Near the end of the target's chain sat an asparagine, a polar side chain in a site rich in isoleucine, leucine and phenylalanine. The target was an HRDC domain-containing protein from Synergistota, and the sequence used may be just one domain of it.

Target sequence: MTASRESKGPTAKRIRRSPELLIKELDTKMKKLEERIYKKNKDAVHYIGAAILKRANFDFSSFTHEDLEAVQNMTPRGEAMITEIIKKANQS

Starting minibinder, 65 residues long: SLIEETARNFANFIKLAKEFVKKEAKENGLSKKEAEKLLRIIILAGAEMYGEMVLEEIKKRAKNQ

This is the structural model for those sequences.
């Protein structure tokens, strides 16, 4: 029996974690949570948008894949133009 | 309700979007097919933007609970 101390980190008992390791673990978990939230937000936005289109009696079956790509690739200038129309619509 | 108010605002948006597209088609010589495509794109982008606004309002209201 010659061990001067118990072996490092193999025990179930808590051995002190460095603050740097704890911070790194938290950062990793936050990044994964942010990614899950982003995906959930995107799905929620699409669900709400579809509900809005349906209530407005707009036939969204006419939308094509190319229409979706055009929206996704819209320039900031195009987005600003649509935002202006939205502002006018909300003021009625 | 938030959704019902948004649906009314979206109906106004569609009306204004149609007016905008008619103006653009006249000024830029768009064919009927081109104008219809432009309108579809504007309506789809608008629906997404309204969806974002509604989601943000839902989050805001939940945070104030």
């Amino acid at each position: 029996m010659t061990a001067s101390r118990e072996s490092k980190g193999p025990t179930a008992k808590r051995i002190r974690r460095s603050p740097e390791l704890l911070i790194k673990e938290l950062d990793t978990k936050m990044k994964k949570l942010e990614e899950r939230i982003y995906k959930k937000n995107k799905d929620a936005v699409h669900y709400i948008g579809a509900a809005i289109l349906k209530r407005a009696n707009f036939d969204f079956s006419s939308f094509t894949h190319e229409d979706l790509e055009a929206v996704q690739n819209m320039t900031p200038r195009g987005e600003a133009m649509i935002t202006e129309i939205i502002k006018k619509a909300n003021q009625s | 309700s938030l959704i019902e108010e948004t649906a009314r605002n979206f109906a106004n948006f569609i009306k204004l979007a149609k007016e905008f597209v008619k103006k653009e088609a006249k000024e830029n010589g768009l064919s009927k097919k081109e104008a219809e495509k432009l309108l579809r794109i504007i309506i789809l982008a608008g629906a997404e933007m309204y969806g974002e606004m509604v989601l943000e309002e839902i989050k805001k209201r939940a945070k104030n609970q």

Every structure and binding outcome here was computed rather than measured.

The binder met the target with two helices. On the first, Phe10 and Phe13 lay against hydrophobic patches, while the second contributed a long run of contacts that included Leu44 and Met49. The binder's Asn9 and Tyr50 both hydrogen-bonded to that asparagine, the target's Asn90. In each step, a script made one swap in the baseline, meaning the best binder so far.

## Step 1: position 10

The first swap was phenylalanine 10 to tyrosine, and predicted affinity held steady. Either ring, projecting from the first helix, lay against the target's Ile52, Leu53 and Ala56. The added hydroxyl apparently neither helped nor hindered, and the baseline kept phenylalanine.

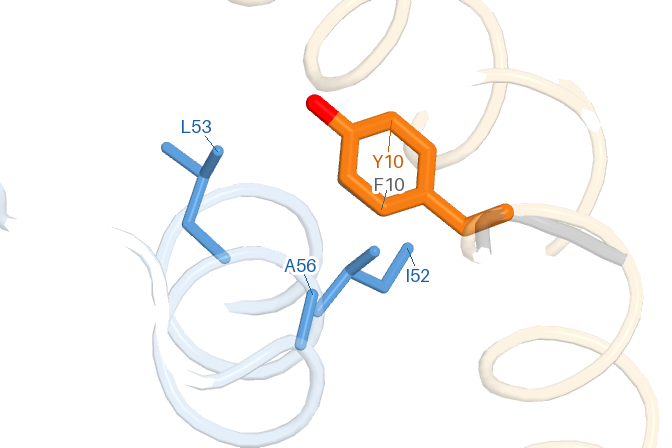
Phenylalanine 10 (gray) to tyrosine (orange), with the target's Ile52, Leu53 and Ala56 in blue. Each close-up shows one of several predicted models, with close polar atoms joined by dashes; the text counts only contacts that most of the models share.

## Step 2: position 12

Changing asparagine 12 to histidine gave the target a partner predicted to bind about as well. On the first helix, asparagine had touched the target's Ala89 and hydrogen-bonded to its backbone. Histidine lost the bond but rested against Ala89 and Ser92, perhaps an even trade. Asparagine stayed.

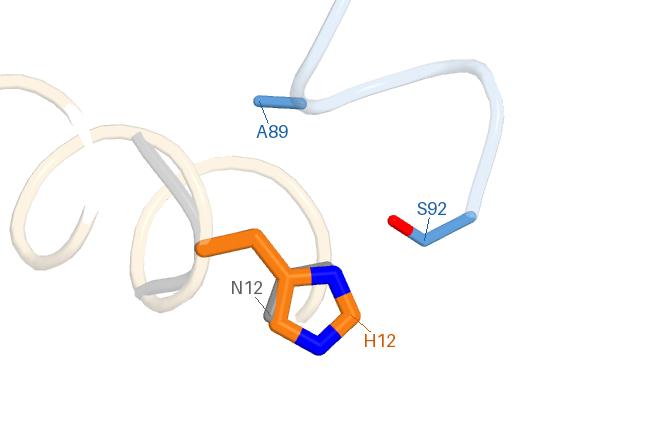
Asparagine 12 to histidine, beside the target's Ala89 and Ser92.

## Step 3: position 13

Phenylalanine 13 to leucine probably impaired binding, according to the prediction, and was dropped. The ring had spanned the target's Ile82, Ile85 and Ile86. Leucine no longer reached Ile82, and contacts shifted along the binder's second helix, where Met53 parted from the target's Ile86. Since leucine is also hydrophobic, shape seemed to matter here.

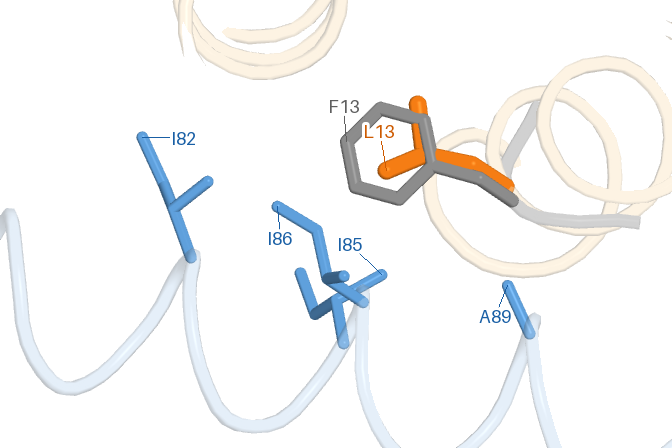
Phenylalanine 13 to leucine, with the target's Ile82, Ile85, Ile86 and Ala89.

## Step 4: position 12

Next came asparagine 12 to lysine. Predicted affinity was maintained, and the baseline stood. Lysine touched the target's Ala89 and Ser92, with a hydrogen bond to the backbone of Ser92 replacing the one to Ala89. This spot by the target's tail seemed to accept quite different polar side chains.

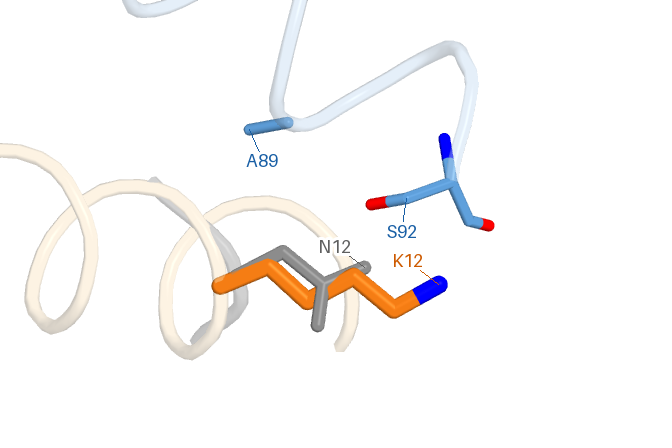
Asparagine 12 to lysine, near the target's Ala89 and Ser92.

## Step 5: position 44

With leucine 44 changed to aspartate, the binder was predicted to be a far looser partner, and the swap was discarded. Leucine, on the second helix, had nestled among the target's Phe63, Asp67, Leu68 and Val71. The new complex could not be modelled reliably, so its contacts were unknown. A likely problem was the cost of burying a negative charge among oily groups and beside another aspartate.

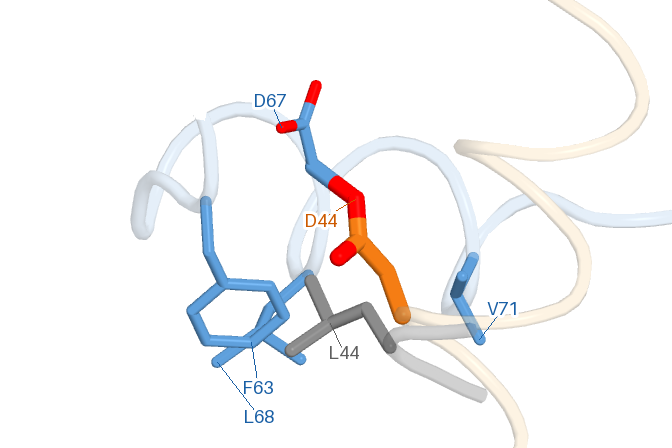
Leucine 44 to aspartate, with the target's Phe63, Asp67, Leu68 and Val71.

## Step 6: position 51

Glycine 51 to alanine made little difference to computed binding and was not kept. Glycine had only skimmed the target from the second helix. Alanine's methyl group settled against the target's Val45 and Ile48, but the binder's Leu55 lost touch with Val45, which may have cancelled any gain.

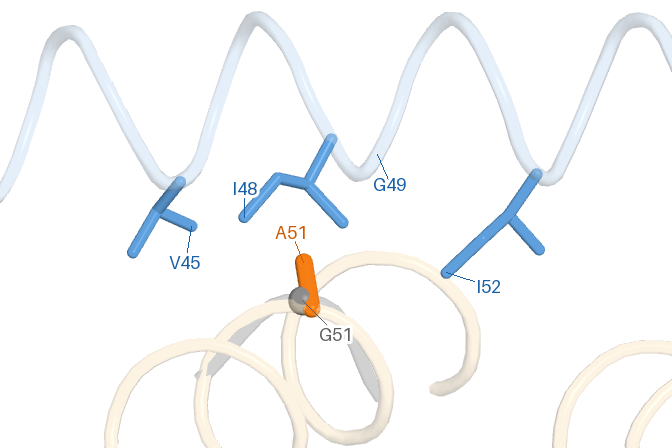
Glycine 51 to alanine, facing the target's Val45, Ile48, Gly49 and Ile52.

## Step 7: position 45

This step took alanine 45 to leucine, and predicted affinity worsened. Alanine had sat against the target's Val71 and Met74. Leucine kept those neighbours and added Ile82, so the contacts alone did not explain the decline. The larger side chain may have crowded a place where the second helix ran close to the target. Alanine remained.

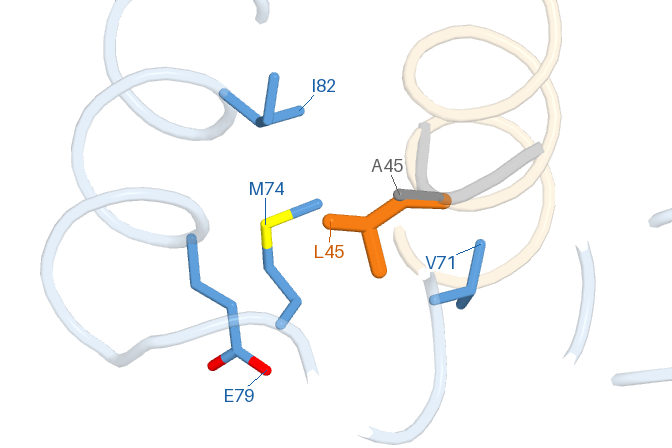
Alanine 45 to leucine, among the target's Val71, Met74, Glu79 and Ile82.

## Step 8: position 13

Swapping phenylalanine 13 to valine left the target with a much weaker predicted partner, so the baseline stood. Valine touched the target's Ile86 and Ala89 but lost Ile82 and Ile85. Nearby, the binder's Asn9 lost its hydrogen bond to the target's Asn90, and Phe10 left the target's Ala56. Short, branched and less comfortable in helices, valine may have unsettled this stretch of the interface.

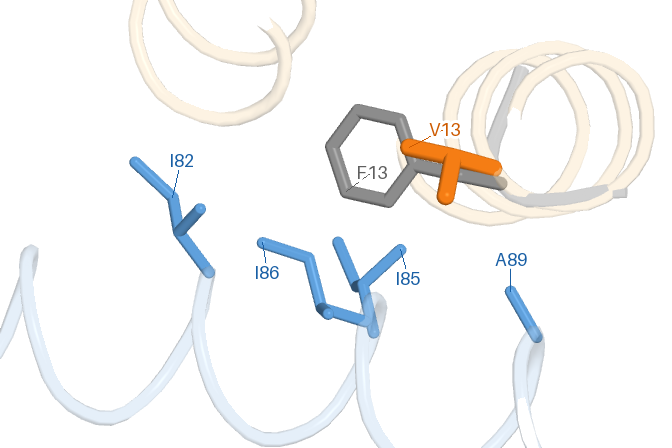
Phenylalanine 13 to valine, with the target's Ile82, Ile85, Ile86 and Ala89.

## Step 9: position 3

Isoleucine 3 to methionine improved predicted binding and became part of the baseline. Near the start of the first helix, isoleucine had just grazed the target's Ile48. Methionine brushed Ile48, Ala51, Ile52 and Arg55, all lightly. Its longer, flexible chain may have followed the target's surface better, though such faint contacts offered no firm explanation.

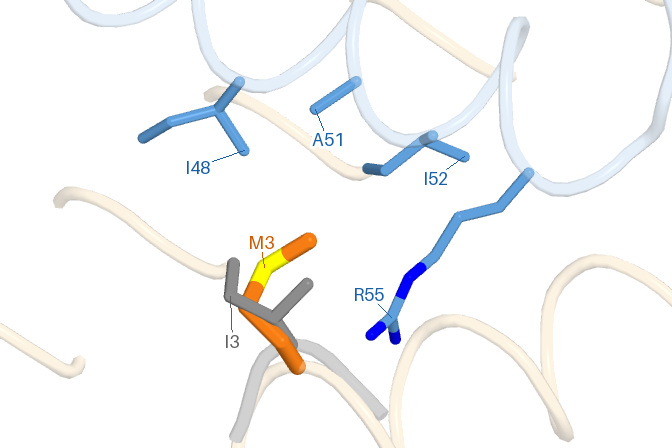
Isoleucine 3 to methionine, near the target's Ile48, Ala51, Ile52 and Arg55.

## Step 10: position 9

On the baseline carrying Met3, the next swap was asparagine 9 to phenylalanine. Predicted affinity fell, and asparagine was retained. The ring still touched the target's Asn90 but could not reproduce the hydrogen bond between the amides. Covering a polar group while removing its partner was a plausible cost.

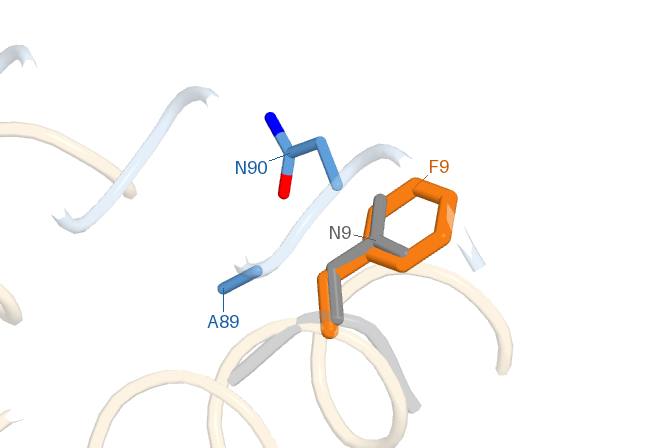
Asparagine 9 to phenylalanine, beside the target's Ala89 and Asn90.

## Step 11: position 43

Once isoleucine 43 was changed to phenylalanine, the binder was modelled as a looser partner. Both side chains reached from the second helix to Phe58, in a target loop, and no lost contact accounted for the result. The rigid ring may simply have fitted less well. Isoleucine stayed.

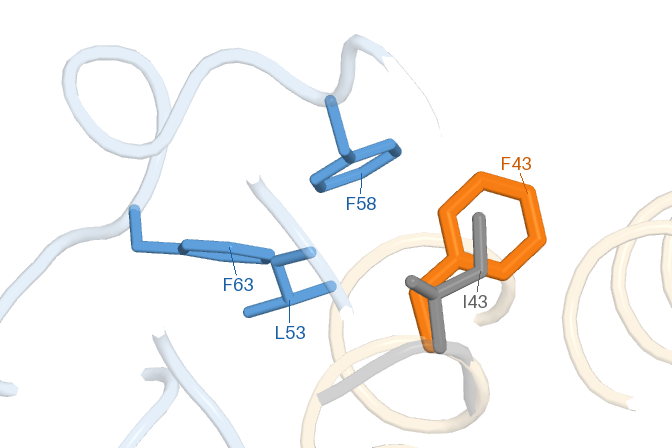
Isoleucine 43 to phenylalanine, with the target's Leu53, Phe58 and Phe63.

## Step 12: position 47

Alanine 47 to arginine was predicted to impair binding and was set aside. Alanine, on the second helix, had rested against the target's Leu53. Arginine also reached Gly49 and Phe60, while the binder's Phe10 lost contact with the target's Ala56. A long, charged side chain probably suited this close, nonpolar space poorly.

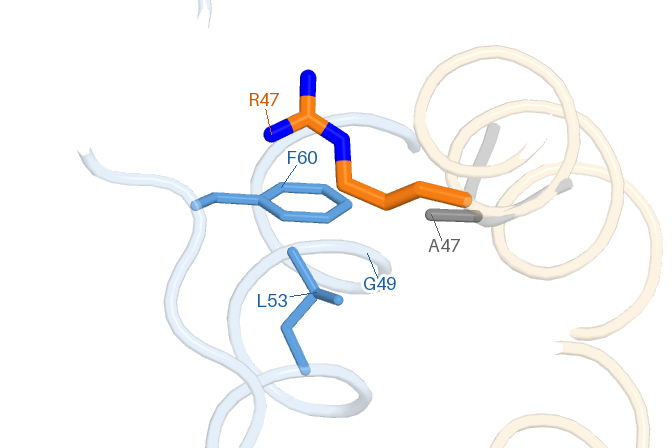
Alanine 47 to arginine, facing the target's Gly49, Leu53 and Phe60.

## Step 13: position 59

Then came lysine 59 to isoleucine, with predicted affinity about the same. Lysine, late in the second helix, had hydrogen-bonded to the target's Asn41, whereas isoleucine found no lasting contact. The bond was apparently worth little, as is common at an interface's edge, where water competes. The baseline kept lysine.

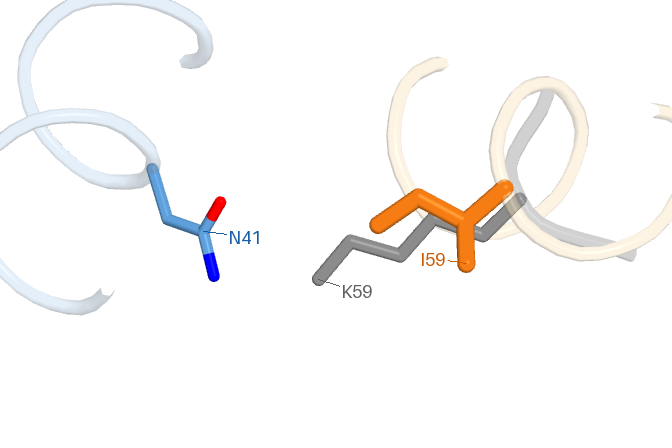
Lysine 59 to isoleucine, with the target's Asn41.

## Step 14: position 37

Changing lysine 37 to arginine offered the target an essentially unchanged partner in the prediction. From the second helix, lysine had formed a salt bridge with the target's Glu66. Arginine hydrogen-bonded to that residue's backbone and paired its charge with Asp67 instead. One arrangement seemed as good as the other, and lysine stayed.

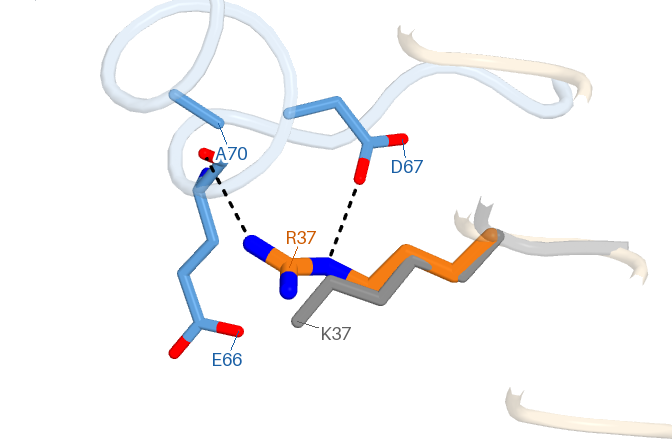
Lysine 37 to arginine, near the target's Glu66, Asp67 and Ala70.

## Step 15: position 52

Glutamate 52 to serine had no clear effect on modelled binding and was not adopted. Both residues touched the target's Val45 from the second helix. Valine offers a carboxylate nothing to pair with, which may be why glutamate's charge and length were dispensable.

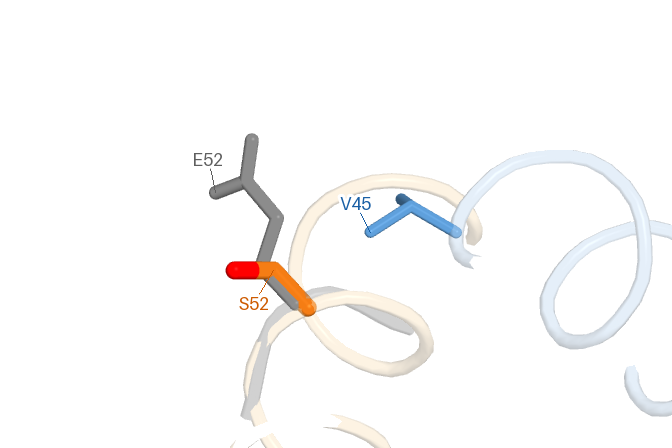
Glutamate 52 to serine, beside the target's Val45.

## Step 16: position 37

This swap reversed a charge, taking lysine 37 to glutamate. Predicted affinity held, and the baseline was unchanged. The salt bridge to the target's Glu66 disappeared, and no persistent contact replaced it. Together with the arginine result, this suggested that charge pairing here contributed little.

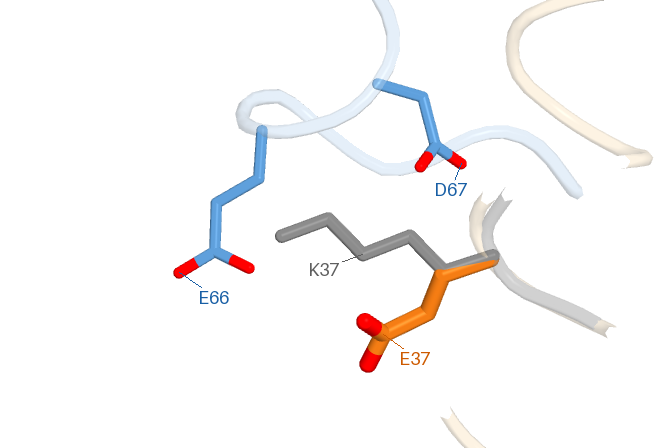
Lysine 37 to glutamate, with the target's Glu66 and Asp67.

## Step 17: position 13

With phenylalanine 13 swapped to tryptophan, the binder was expected to hold the target far more loosely. Tryptophan touched the target's Ile85, Ile86 and Ala89 but missed Ile82. The binder's Asn9 also lost its hold on the target's Asn90, and Asn12 no longer rested against the target's Ala89. Smaller and larger replacements had now both fared worse, pointing to a shape-specific fit for phenylalanine, which stayed.

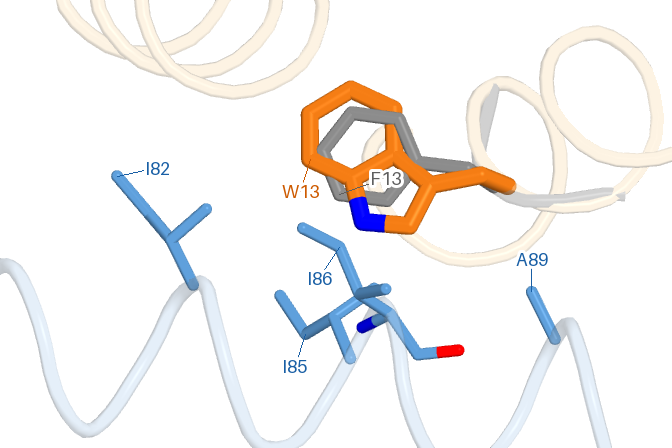
Phenylalanine 13 to tryptophan, with the target's Ile82, Ile85, Ile86 and Ala89.

## Step 18: position 48

Glutamate 48 to phenylalanine probably improved binding, going by the prediction, and joined Met3 in the baseline. From the second helix, glutamate had made only glancing contact with the target's Val45, His46 and Val71. The ring settled among His46, Phe60, Leu68 and Val71, and the binder's Leu44 gained contact with the target's Phe60. It appeared to fill a largely hydrophobic pocket that the charged side chain had left unused.

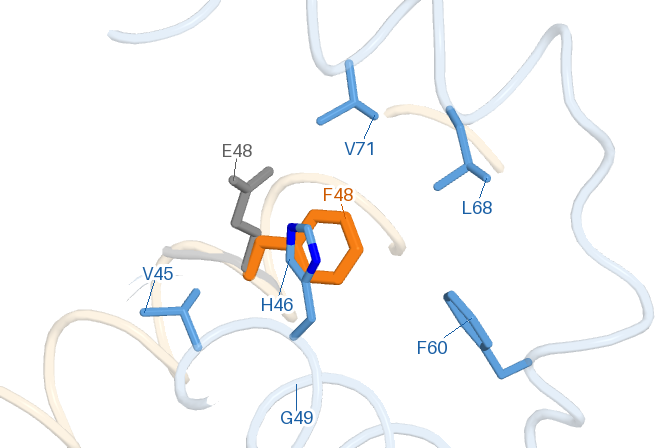
Glutamate 48 to phenylalanine, among the target's Val45, His46, Gly49, Phe60, Leu68 and Val71.

## Step 19: position 11

The swap here was alanine 11 to lysine, and predicted affinity stayed level. Alanine, on the first helix, had no regular contact with the target, and lysine merely brushed the target's Arg55. The position probably lay too far outside the interface to matter, and alanine remained.

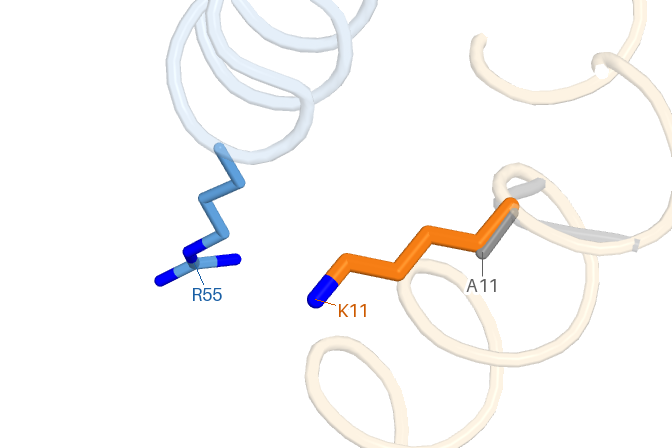
Alanine 11 to lysine, near the target's Arg55.

## The resulting design

The best design carried two swaps, isoleucine 3 to methionine and glutamate 48 to phenylalanine. It was predicted to bind far better than the starting binder, and its interface was modelled with confidence.

Final sequence: SLMEETARNFANFIKLAKEFVKKEAKENGLSKKEAEKLLRIIILAGAFMYGEMVLEEIKKRAKNQ

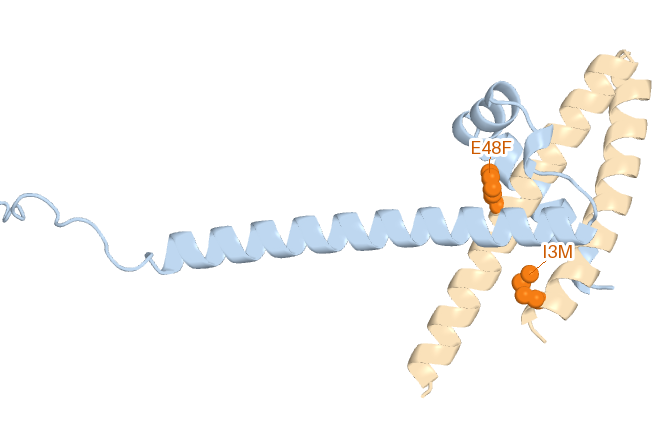
The final complex, with the target in pale blue, the binder in pale orange and its changed side chains, Met3 and Phe48, as orange spheres.

## What this target wanted

The predictions favored a hydrophobic core with carefully sized side chains. On the binder's first helix, that meant phenylalanine at 13, lying across the target's Ile82, Ile85 and Ile86. On the second, it meant leucine at 44 and phenylalanine at 48, sharing the patch around the target's Phe60, Leu68 and Val71. Methionine was preferred to isoleucine at binder position 3, for less obvious reasons.

Among the polar contacts tested, the one that seemed most worth keeping was the hydrogen bond from the binder's Asn9 to the target's Asn90. Binder position 10 accepted either phenylalanine or tyrosine, and positions 11, 12, 37, 51, 52 and 59 tolerated the swaps tried without a predicted gain.

The predictions argued against aspartate at binder position 44, arginine at 47, phenylalanine at 9, and leucine, valine or tryptophan at 13. They also favored keeping alanine over leucine at 45 and isoleucine over phenylalanine at 43. Hydrophobic bulk seemed to pay where the binder had left room against the target, and to cost where the fit was already close.